User: The target is a bacterial DUF721 domain-containing protein.

Target sequence: MAAMPASPEKHIGDAIFKLFKALGMKERFEENMALFYWDSTVGKEIARHTEPMKVNQGILFVKVDNDAWRNELTFLKHEIIQKLNEKLGKKTIEEIKFY

Starting antibody Fv: VH: QVQLVQSGAEVKKPGASVKVSCKAFGYTFTKHLMHWVRQAPGQGLEWVGWIGFQYGTTNYAQKFQGRVTMTRDTSISTAYMELSRLRSDDTAVYYCARYSSSRFAFDIWGQGTMVTVSS VL: DIQMTQSPSSVSASVGDRVTIACRASESVITSLNWYQQRPGKAPQLLIYAASNLQSGVPSRFSGSGSGTDFTLTINSLQPEDFATYYCQQDFSFTYTFGGGTKLEIK

Folding the sequences together gives this model.
Amino acid sequence: MAAMPASPEKHIGDAIFKLFKALGMKERFEENMALFYWDSTVGKEIARHTEPMKVNQGILFVKVDNDAWRNELTFLKHEIIQKLNEKLGKKTIEEIKFY
Amino acid sequence: QVQLVQSGAEVKKPGASVKVSCKAFGYTFTKHLMHWVRQAPGQGLEWVGWIGFQYGTTNYAQKFQGRVTMTRDTSISTAYMELSRLRSDDTAVYYCARYSSSRFAFDIWGQGTMVTVSS
Amino acid sequence: DIQMTQSPSSVSASVGDRVTIACRASESVITSLNWYQQRPGKAPQLLIYAASNLQSGVPSRFSGSGSGTDFTLTINSLQPEDFATYYCQQDFSFTYTFGGGTKLEIK
Repeated sequence: MAAMPASPEKHIGDAIFKLFKALGMKERFEENMALFYWDSTVGKEIARHTEPMKVNQGILFVKVDNDAWRNELTFLKHEIIQKLNEKLGKKTIEEIKFY
Repeated sequence: QVQLVQSGAEVKKPGASVKVSCKAFGYTFTKHLMHWVRQAPGQGLEWVGWIGFQYGTTNYAQKFQGRVTMTRDTSISTAYMELSRLRSDDTAVYYCARYSSSRFAFDIWGQGTMVTVSS
Repeated sequence: DIQMTQSPSSVSASVGDRVTIACRASESVITSLNWYQQRPGKAPQLLIYAASNLQSGVPSRFSGSGSGTDFTLTINSLQPEDFATYYCQQDFSFTYTFGGGTKLEIK
């Protein structure tokens, strides 16, 4: 396979991004892509205990299935935000609320 | 001075278990993930897993799921890795490594613990 | 998991030489790529983090570059203490993987 795209996520994301930009909905696109990238950002073990629910005004809300992981993820928050924003290509997520 | 000091070398038979300790000095133990990385003789580095800051959460490489247990005792700043049902290809040096949340890298490593599995 | 491929597996060089070591990721890690130095019989030590940042105490003859899938470690003016094995390691996911290593030997 010659010249494969870096990932299917990037190819699809570029096309959808251009549509959202044309419709003036760029912020909502970026918010939805953060939810889409959650599992690949945090990996299988963390993803198994979490469910990203929504983004509102730069705050990502994530449901967590037990107290130990909820507490631990609060300490991992900065790293997760940075990795999500790197995938998004800009500082879209400013905060995560684990509940 | 910041350092990680590991328990001494172990010789085990196939089917046994081994528990390696890693004591932290000179920094706030609960502010860092603790990782374990192994290196078979003459080979490269292989990530085994990490244990969380202080809440008992763990993340293991798929290869070790079901055989590895990582714990930590925050009262004595010590992390542990236990590997069960040992086989000869578990022979390796096992390192603990501190994770830096500001650099996203393993910035401090223990001296390593040789575990030899032979019949 | 993200596979990391290093090349060459070994290199022989003289003091004063410029050496480059390559690392390729099976998928983009953006700039989440670290380099470690391991001297014979010793634990690894952090050399470069986030593709291009030198760890405290690392001589300026070391440099890292690259992004996405292709990364390079460069040693300008090789010194005797630089003869070691070098490992790249991705930090993009919470399942950390290392390259196979590049052994740098003195000629």

Every structure and binding outcome here is predicted, not measured.

The first mutant is heavy T57→S, numbering sequentially along each chain. This CDR-H2 threonine lies against target A68, W69 and E72 and hydrogen-bonds to E72. Is predicted binding increased, decreased or unchanged?

Model: Sharply decreased, with no reliable docking predicted. Serine keeps the hydroxyl, so threonine's methyl probably matters for packing or for orienting that bond. The starting design remains the template.

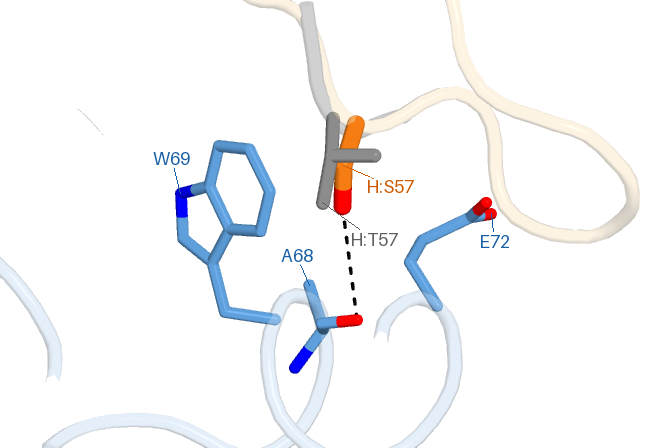
Heavy T57→S with the old side chain gray, the new one orange, and target A68, W69 and E72 blue. Throughout, dashed lines are the polar contacts of just the one model drawn; the text counts only contacts that most of the models share.

User: Heavy G52 grazes target E72, while heavy Y55 contacts A68, N71, E72 and F75, with a backbone hydrogen bond to E72. How would you characterise heavy G52→H + Y55→N?

Model: Very unfavourable: predicted binding suffers, and the antibody's placement becomes uncertain. Histidine may crowd the loop, or asparagine may fail to replace the ring's packing; this pair cannot separate the two.

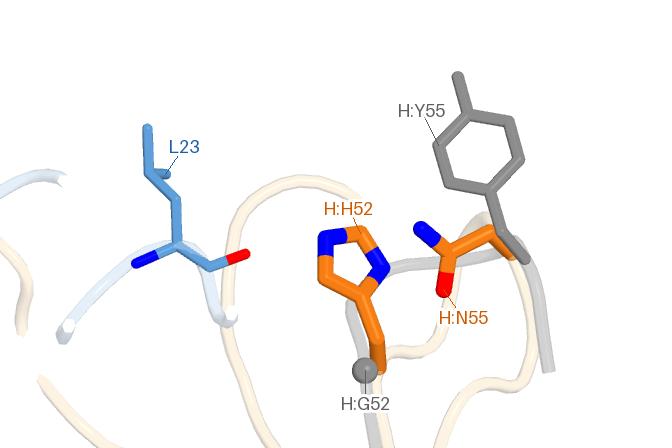
Heavy G52→H + Y55→N with target L23, the old binder overlaid on the new pose.

User: Does heavy Y55→L alone, replacing that same ring, gain or lose affinity?

Model: It loses much of its predicted affinity and has no dependable pose. Leucine is hydrophobic too, which suggests this patch needs something more specific, such as tyrosine's flat ring or hydroxyl.

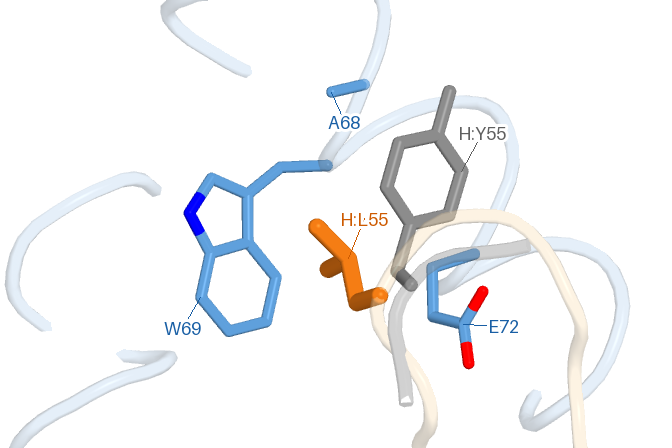
Heavy Y55→L with target A68, W69 and E72, the old binder overlaid on the new pose.

User: Would heavy Y55→T count as affinity-maturing?

Model: No, it severely erodes predicted affinity and leaves the docking unresolved. Threonine offers a hydroxyl but is probably too short to cover the helix from target A68 to F75.

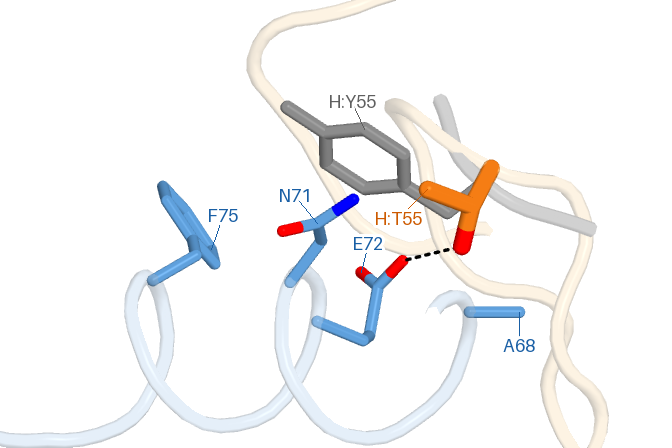
Heavy Y55→T with target A68, N71, E72 and F75.

User: Heavy F104 in CDR-H3 rests on target E79 and Q82. What would you expect F104→Y to do to binding?

Model: Probably strengthen it greatly, and this mutant becomes the template. Tyrosine still meets target E79 and adds a hydrogen bond to H78. A ring with a polar tip plausibly suits this polar stretch of helix.

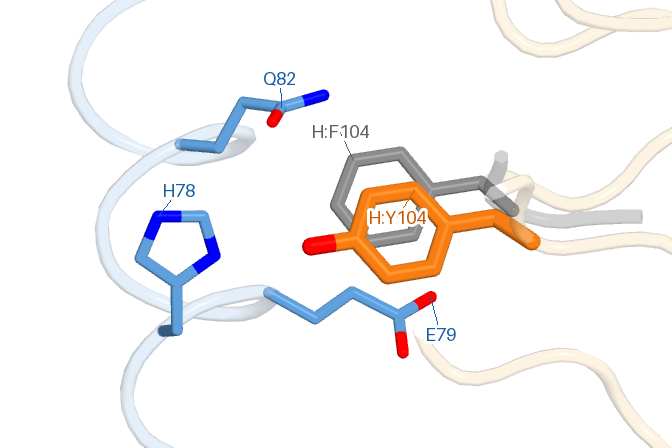
Heavy F104→Y with target H78, E79 and Q82.

User: Heavy Y104→Q replaces that new partner of target H78 and E79. Classify its effect on binding.

Model: Predicted binding is greatly decreased, and no convincing complex emerges. Glutamine can hydrogen-bond too, so polarity alone seems insufficient in this template.

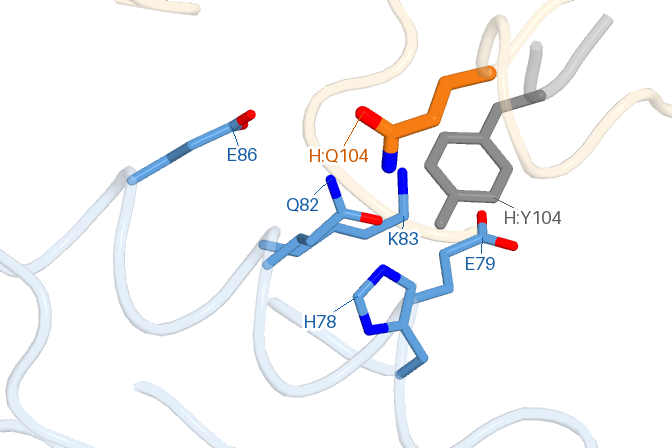
Heavy Y104→Q with target H78, E79, Q82, K83 and E86.

User: Heavy F53 in CDR-H2 sits against target E72, F75 and L76, with a backbone hydrogen bond to E72. Characterise F53→Y.

Model: Strongly unfavourable: modelled binding suffers. Yet tyrosine keeps all those contacts. Elsewhere, heavy Y104 gains a hydrogen bond to target Q82, and light I30 leaves target K87. The contacts do not readily explain so large a drop, though burying a hydroxyl beside hydrophobic residues could be costly.

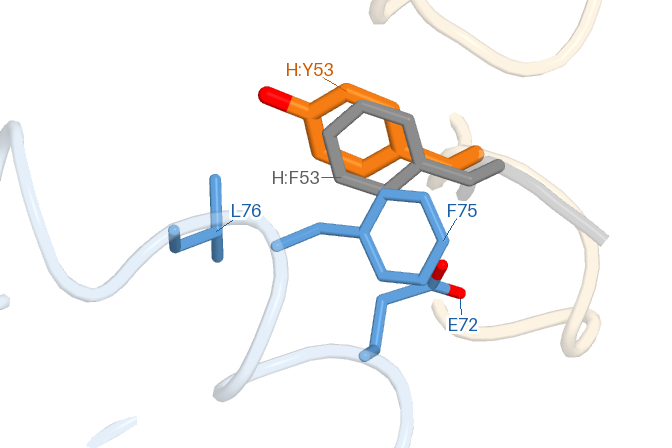
Heavy F53→Y with target E72, F75 and L76.

User: Heavy Y55→L + T57→S alters two residues that both touch target A68 and E72. Is affinity gained or lost?

Model: A great deal is lost in the prediction, along with any reliable placement. Each change is damaging alone in the starting design, and heavy Y104 does not rescue the pair.

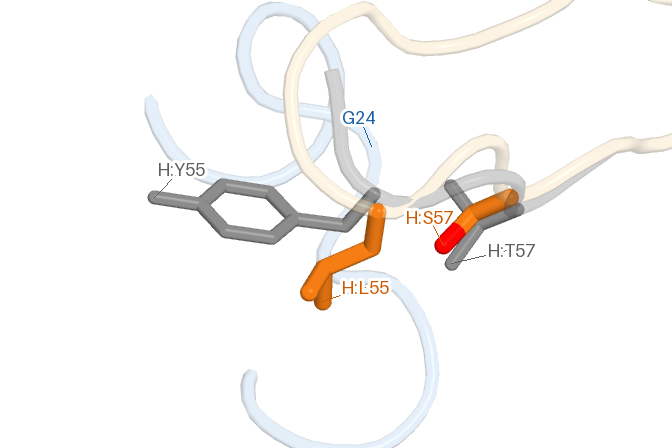
Heavy Y55→L + T57→S with target G24, the old binder overlaid on the new pose.

User: Light F92 in CDR-L3 leans on target K87, and heavy F53 on target E72, F75 and L76. Would heavy F53→P + light F92→S mature affinity?

Model: Yes, predicted affinity improves, and both changes enter the template. Proline makes no lasting target contact, and serine only brushes K83 and K87. Light F94 gains packing against target K83, while heavy Y55 loses target A68, F75 and its backbone bond to E72. Proline might stiffen its loop, or serine might let the light chain settle closer, but neither can be credited alone.

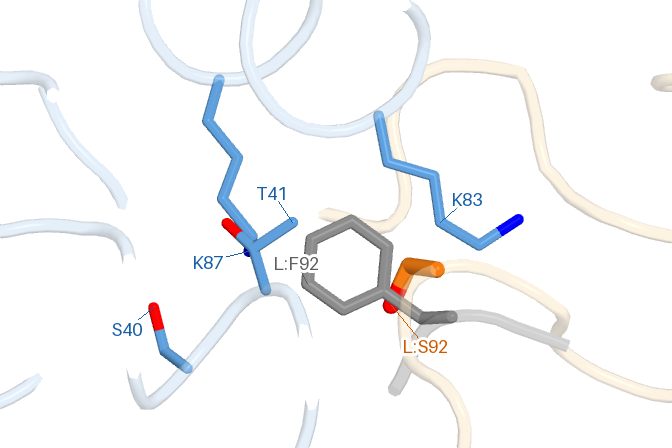
Light F92→S with target S40, T41, K83 and K87.

User: Heavy T57 still touches target A68 and W69 and hydrogen-bonds to E72. What should T57→L do to binding strength?

Model: It is expected to weaken it severely, with no settled pose. Leucine cannot make a side-chain hydrogen bond and may be too bulky here.

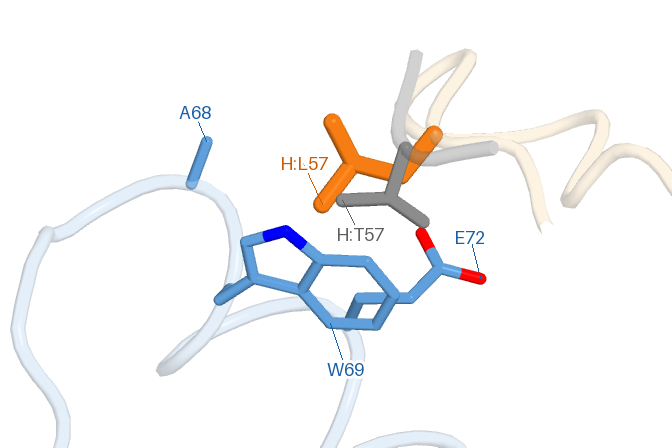
Heavy T57→L with target A68, W69 and E72.

User: With heavy T57→R at that same spot beside target E72, is binding increased, decreased or unchanged?

Model: Computed binding is steeply decreased, and the docking is uncertain. Arginine could in principle pair with glutamate, but together with serine and leucine, it suggests that the site needs threonine's compact, branched shape.

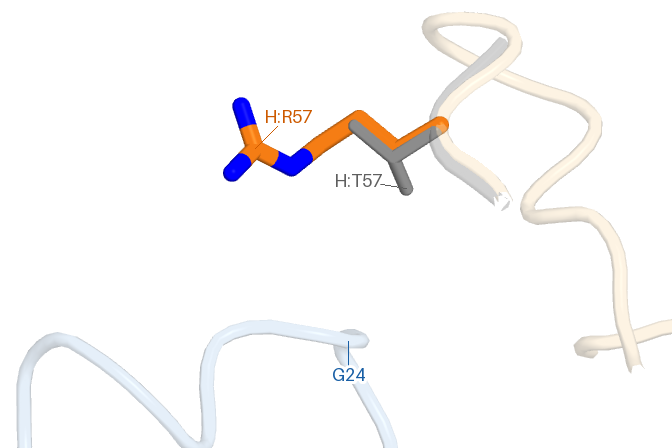
Heavy T57→R with target G24, the old binder overlaid on the new pose.

User: Light I30 in CDR-L1 lies along target E86 and K87, while light S92 skims target K83 and K87. Characterise light I30→N + S92→Y.

Model: Highly unfavourable: predicted binding suffers, and no trustworthy arrangement appears. Asparagine may lose isoleucine's packing against the carbon stems of those charged residues, or tyrosine may crowd the interface. Either could be responsible.

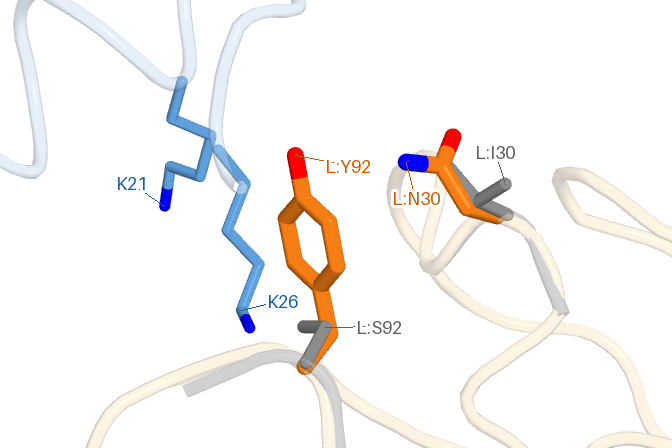
Light I30→N + S92→Y with target K21 and K26, the old binder overlaid on the new pose.

User: Heavy Y99 in CDR-H3 presses against target E79 and hydrogen-bonds to it. Does Y99→N lose or gain affinity?

Model: It gains predicted affinity and becomes the template. Asparagine hardly reaches target E79, but light S32 gains a hydrogen bond to target K83, and light D91 no longer sits near the like-charged target E79. Heavy Y104 loses contact with target Q82. The smaller residue may allow a shift that eases charge repulsion.

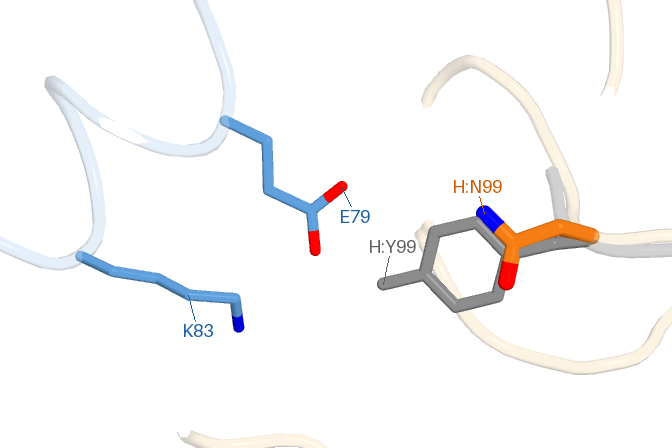
Heavy Y99→N with target E79 and K83.

User: Heavy Y55 now contacts target N71 and E72, and light T31 just reaches target E86. Is heavy Y55→L + light T31→S affinity-maturing?

Model: No, it badly erodes predicted affinity. Leucine meets target A68 and N71 but not E72, and serine has no consistent contact. The heavy change is the likelier cause, given its effect alone in the starting design.

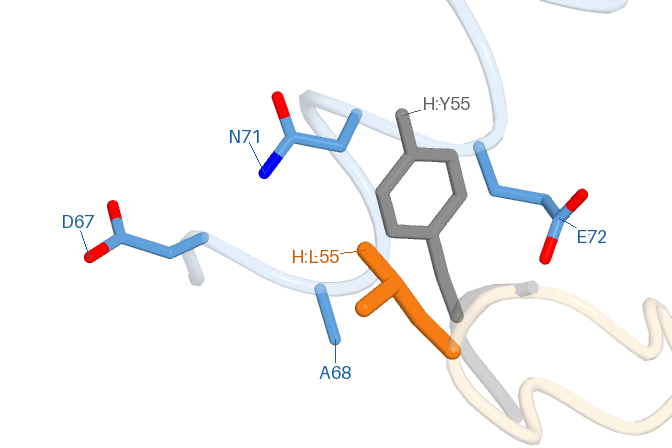
Heavy Y55→L with target D67, A68, N71 and E72.

User: In this template, heavy Y104 rests only on target E79. What would Y104→N do to binding, if anything?

Model: Probably nothing: the prediction is about level, and the template stays. Asparagine also contacts target E79. With the bond to target H78 already absent, tyrosine may matter less than in the template where glutamine replaces it.

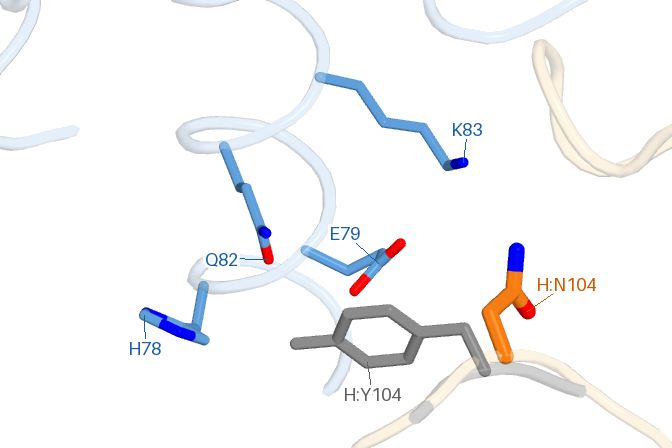
Heavy Y104→N with target H78, E79, Q82 and K83.

User: Light S93 in CDR-L3 lightly touches target S40, T41, V42 and G43. Classify the effect of S93→Q.

Model: Predicted binding is essentially unchanged, so serine stays. Glutamine reaches target S40, heavy Y104 meets target K83, and light T31 hydrogen-bonds to target E86, but light S32 loses its bond to target K83. The gains and the loss may cancel.

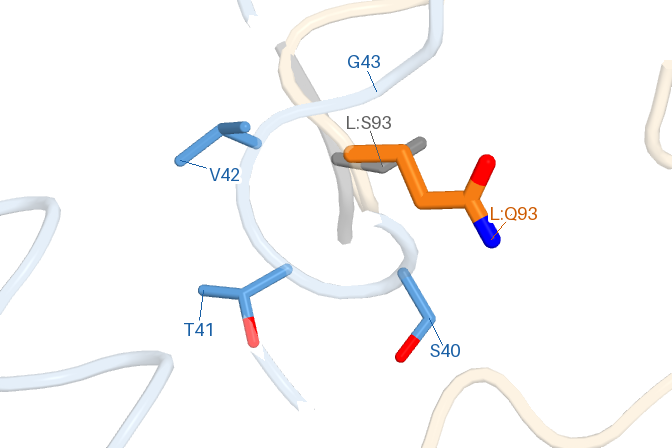
Light S93→Q with target S40, T41, V42 and G43.

User: How would you characterise heavy Y104→I, replacing the ring beside target E79?

Model: Neutral: modelled binding is about the same, and the template keeps tyrosine. Isoleucine makes no persistent target contact, again suggesting that this position now contributes little.

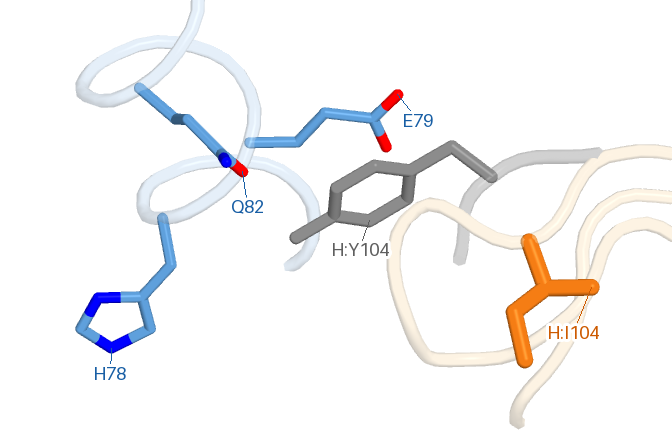
Heavy Y104→I with target H78, E79 and Q82.

User: Heavy L33 in CDR-H1 nestles against target L76. Does L33→E gain or lose affinity?

Model: It loses predicted affinity by a wide margin, with no well-defined complex. The likely cost is placing a charge against a hydrophobic residue, on a helix that already carries the acidic target E72 and E79.

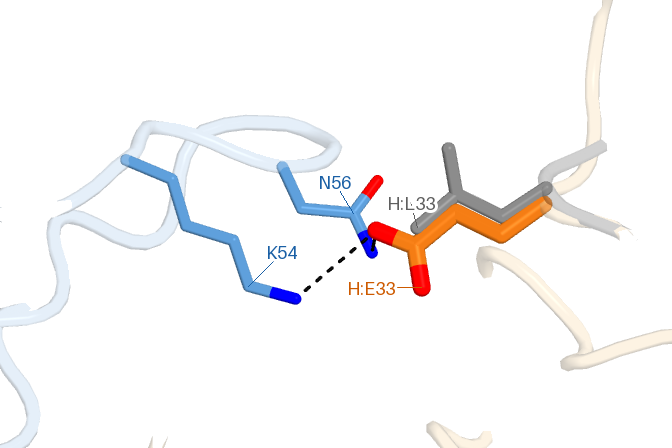
Heavy L33→E with target K54 and N56, the old binder overlaid on the new pose.

User: Which design ranks highest overall?

Model: The one with heavy F53→P + Y99→N + F104→Y and light F92→S. Its predicted binding is far better than the starting design's, and its interface is modelled with confidence.

Its sequence: VH: QVQLVQSGAEVKKPGASVKVSCKAFGYTFTKHLMHWVRQAPGQGLEWVGWIGPQYGTTNYAQKFQGRVTMTRDTSISTAYMELSRLRSDDTAVYYCARNSSSRYAFDIWGQGTMVTVSS VL: DIQMTQSPSSVSASVGDRVTIACRASESVITSLNWYQQRPGKAPQLLIYAASNLQSGVPSRFSGSGSGTDFTLTINSLQPEDFATYYCQQDSSFTYTFGGGTKLEIK

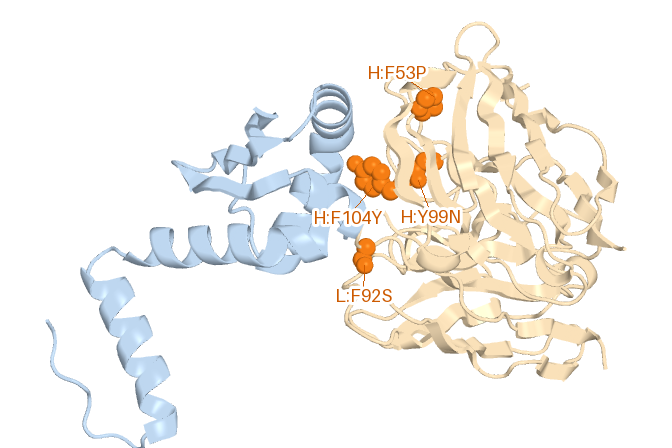
The whole final complex, with the target pale blue, the binder pale orange and side chains that differ from the start as orange spheres.

User: What does this target want from a binder?

Model: Around target A68, W69, N71 and E72, the predictions favour threonine at heavy 57, compact and able to hydrogen-bond to the glutamate, and tyrosine at heavy 55. Every mutant replacing either ranks far lower. Against target L76, they favour hydrophobic leucine over an acid at heavy 33.

In the modelled light chain, F94 covers the hydrophobic patch of target V42, I46, L76 and I80. Light D91 forms a salt bridge with target K83, and light S32 hydrogen-bonds to that lysine. Heavy W50 meets target W69, and heavy N59 meets target E45. None of these binder positions is varied, so their roles are inferred from contacts. Light I30, against target E86 and K87, looks worth keeping, although it changes only in a pair.

The predictions also favour asparagine over tyrosine at heavy 99, and heavy P53 together with light S92, even though all three give up direct contacts. Tyrosine at heavy 104 helps greatly in the starting design, where glutamine fares poorly, but asparagine and isoleucine do about as well in the final one.

They argue against tyrosine at heavy 53, a negative charge facing target L76, and any of the tested replacements for heavy Y55 or T57.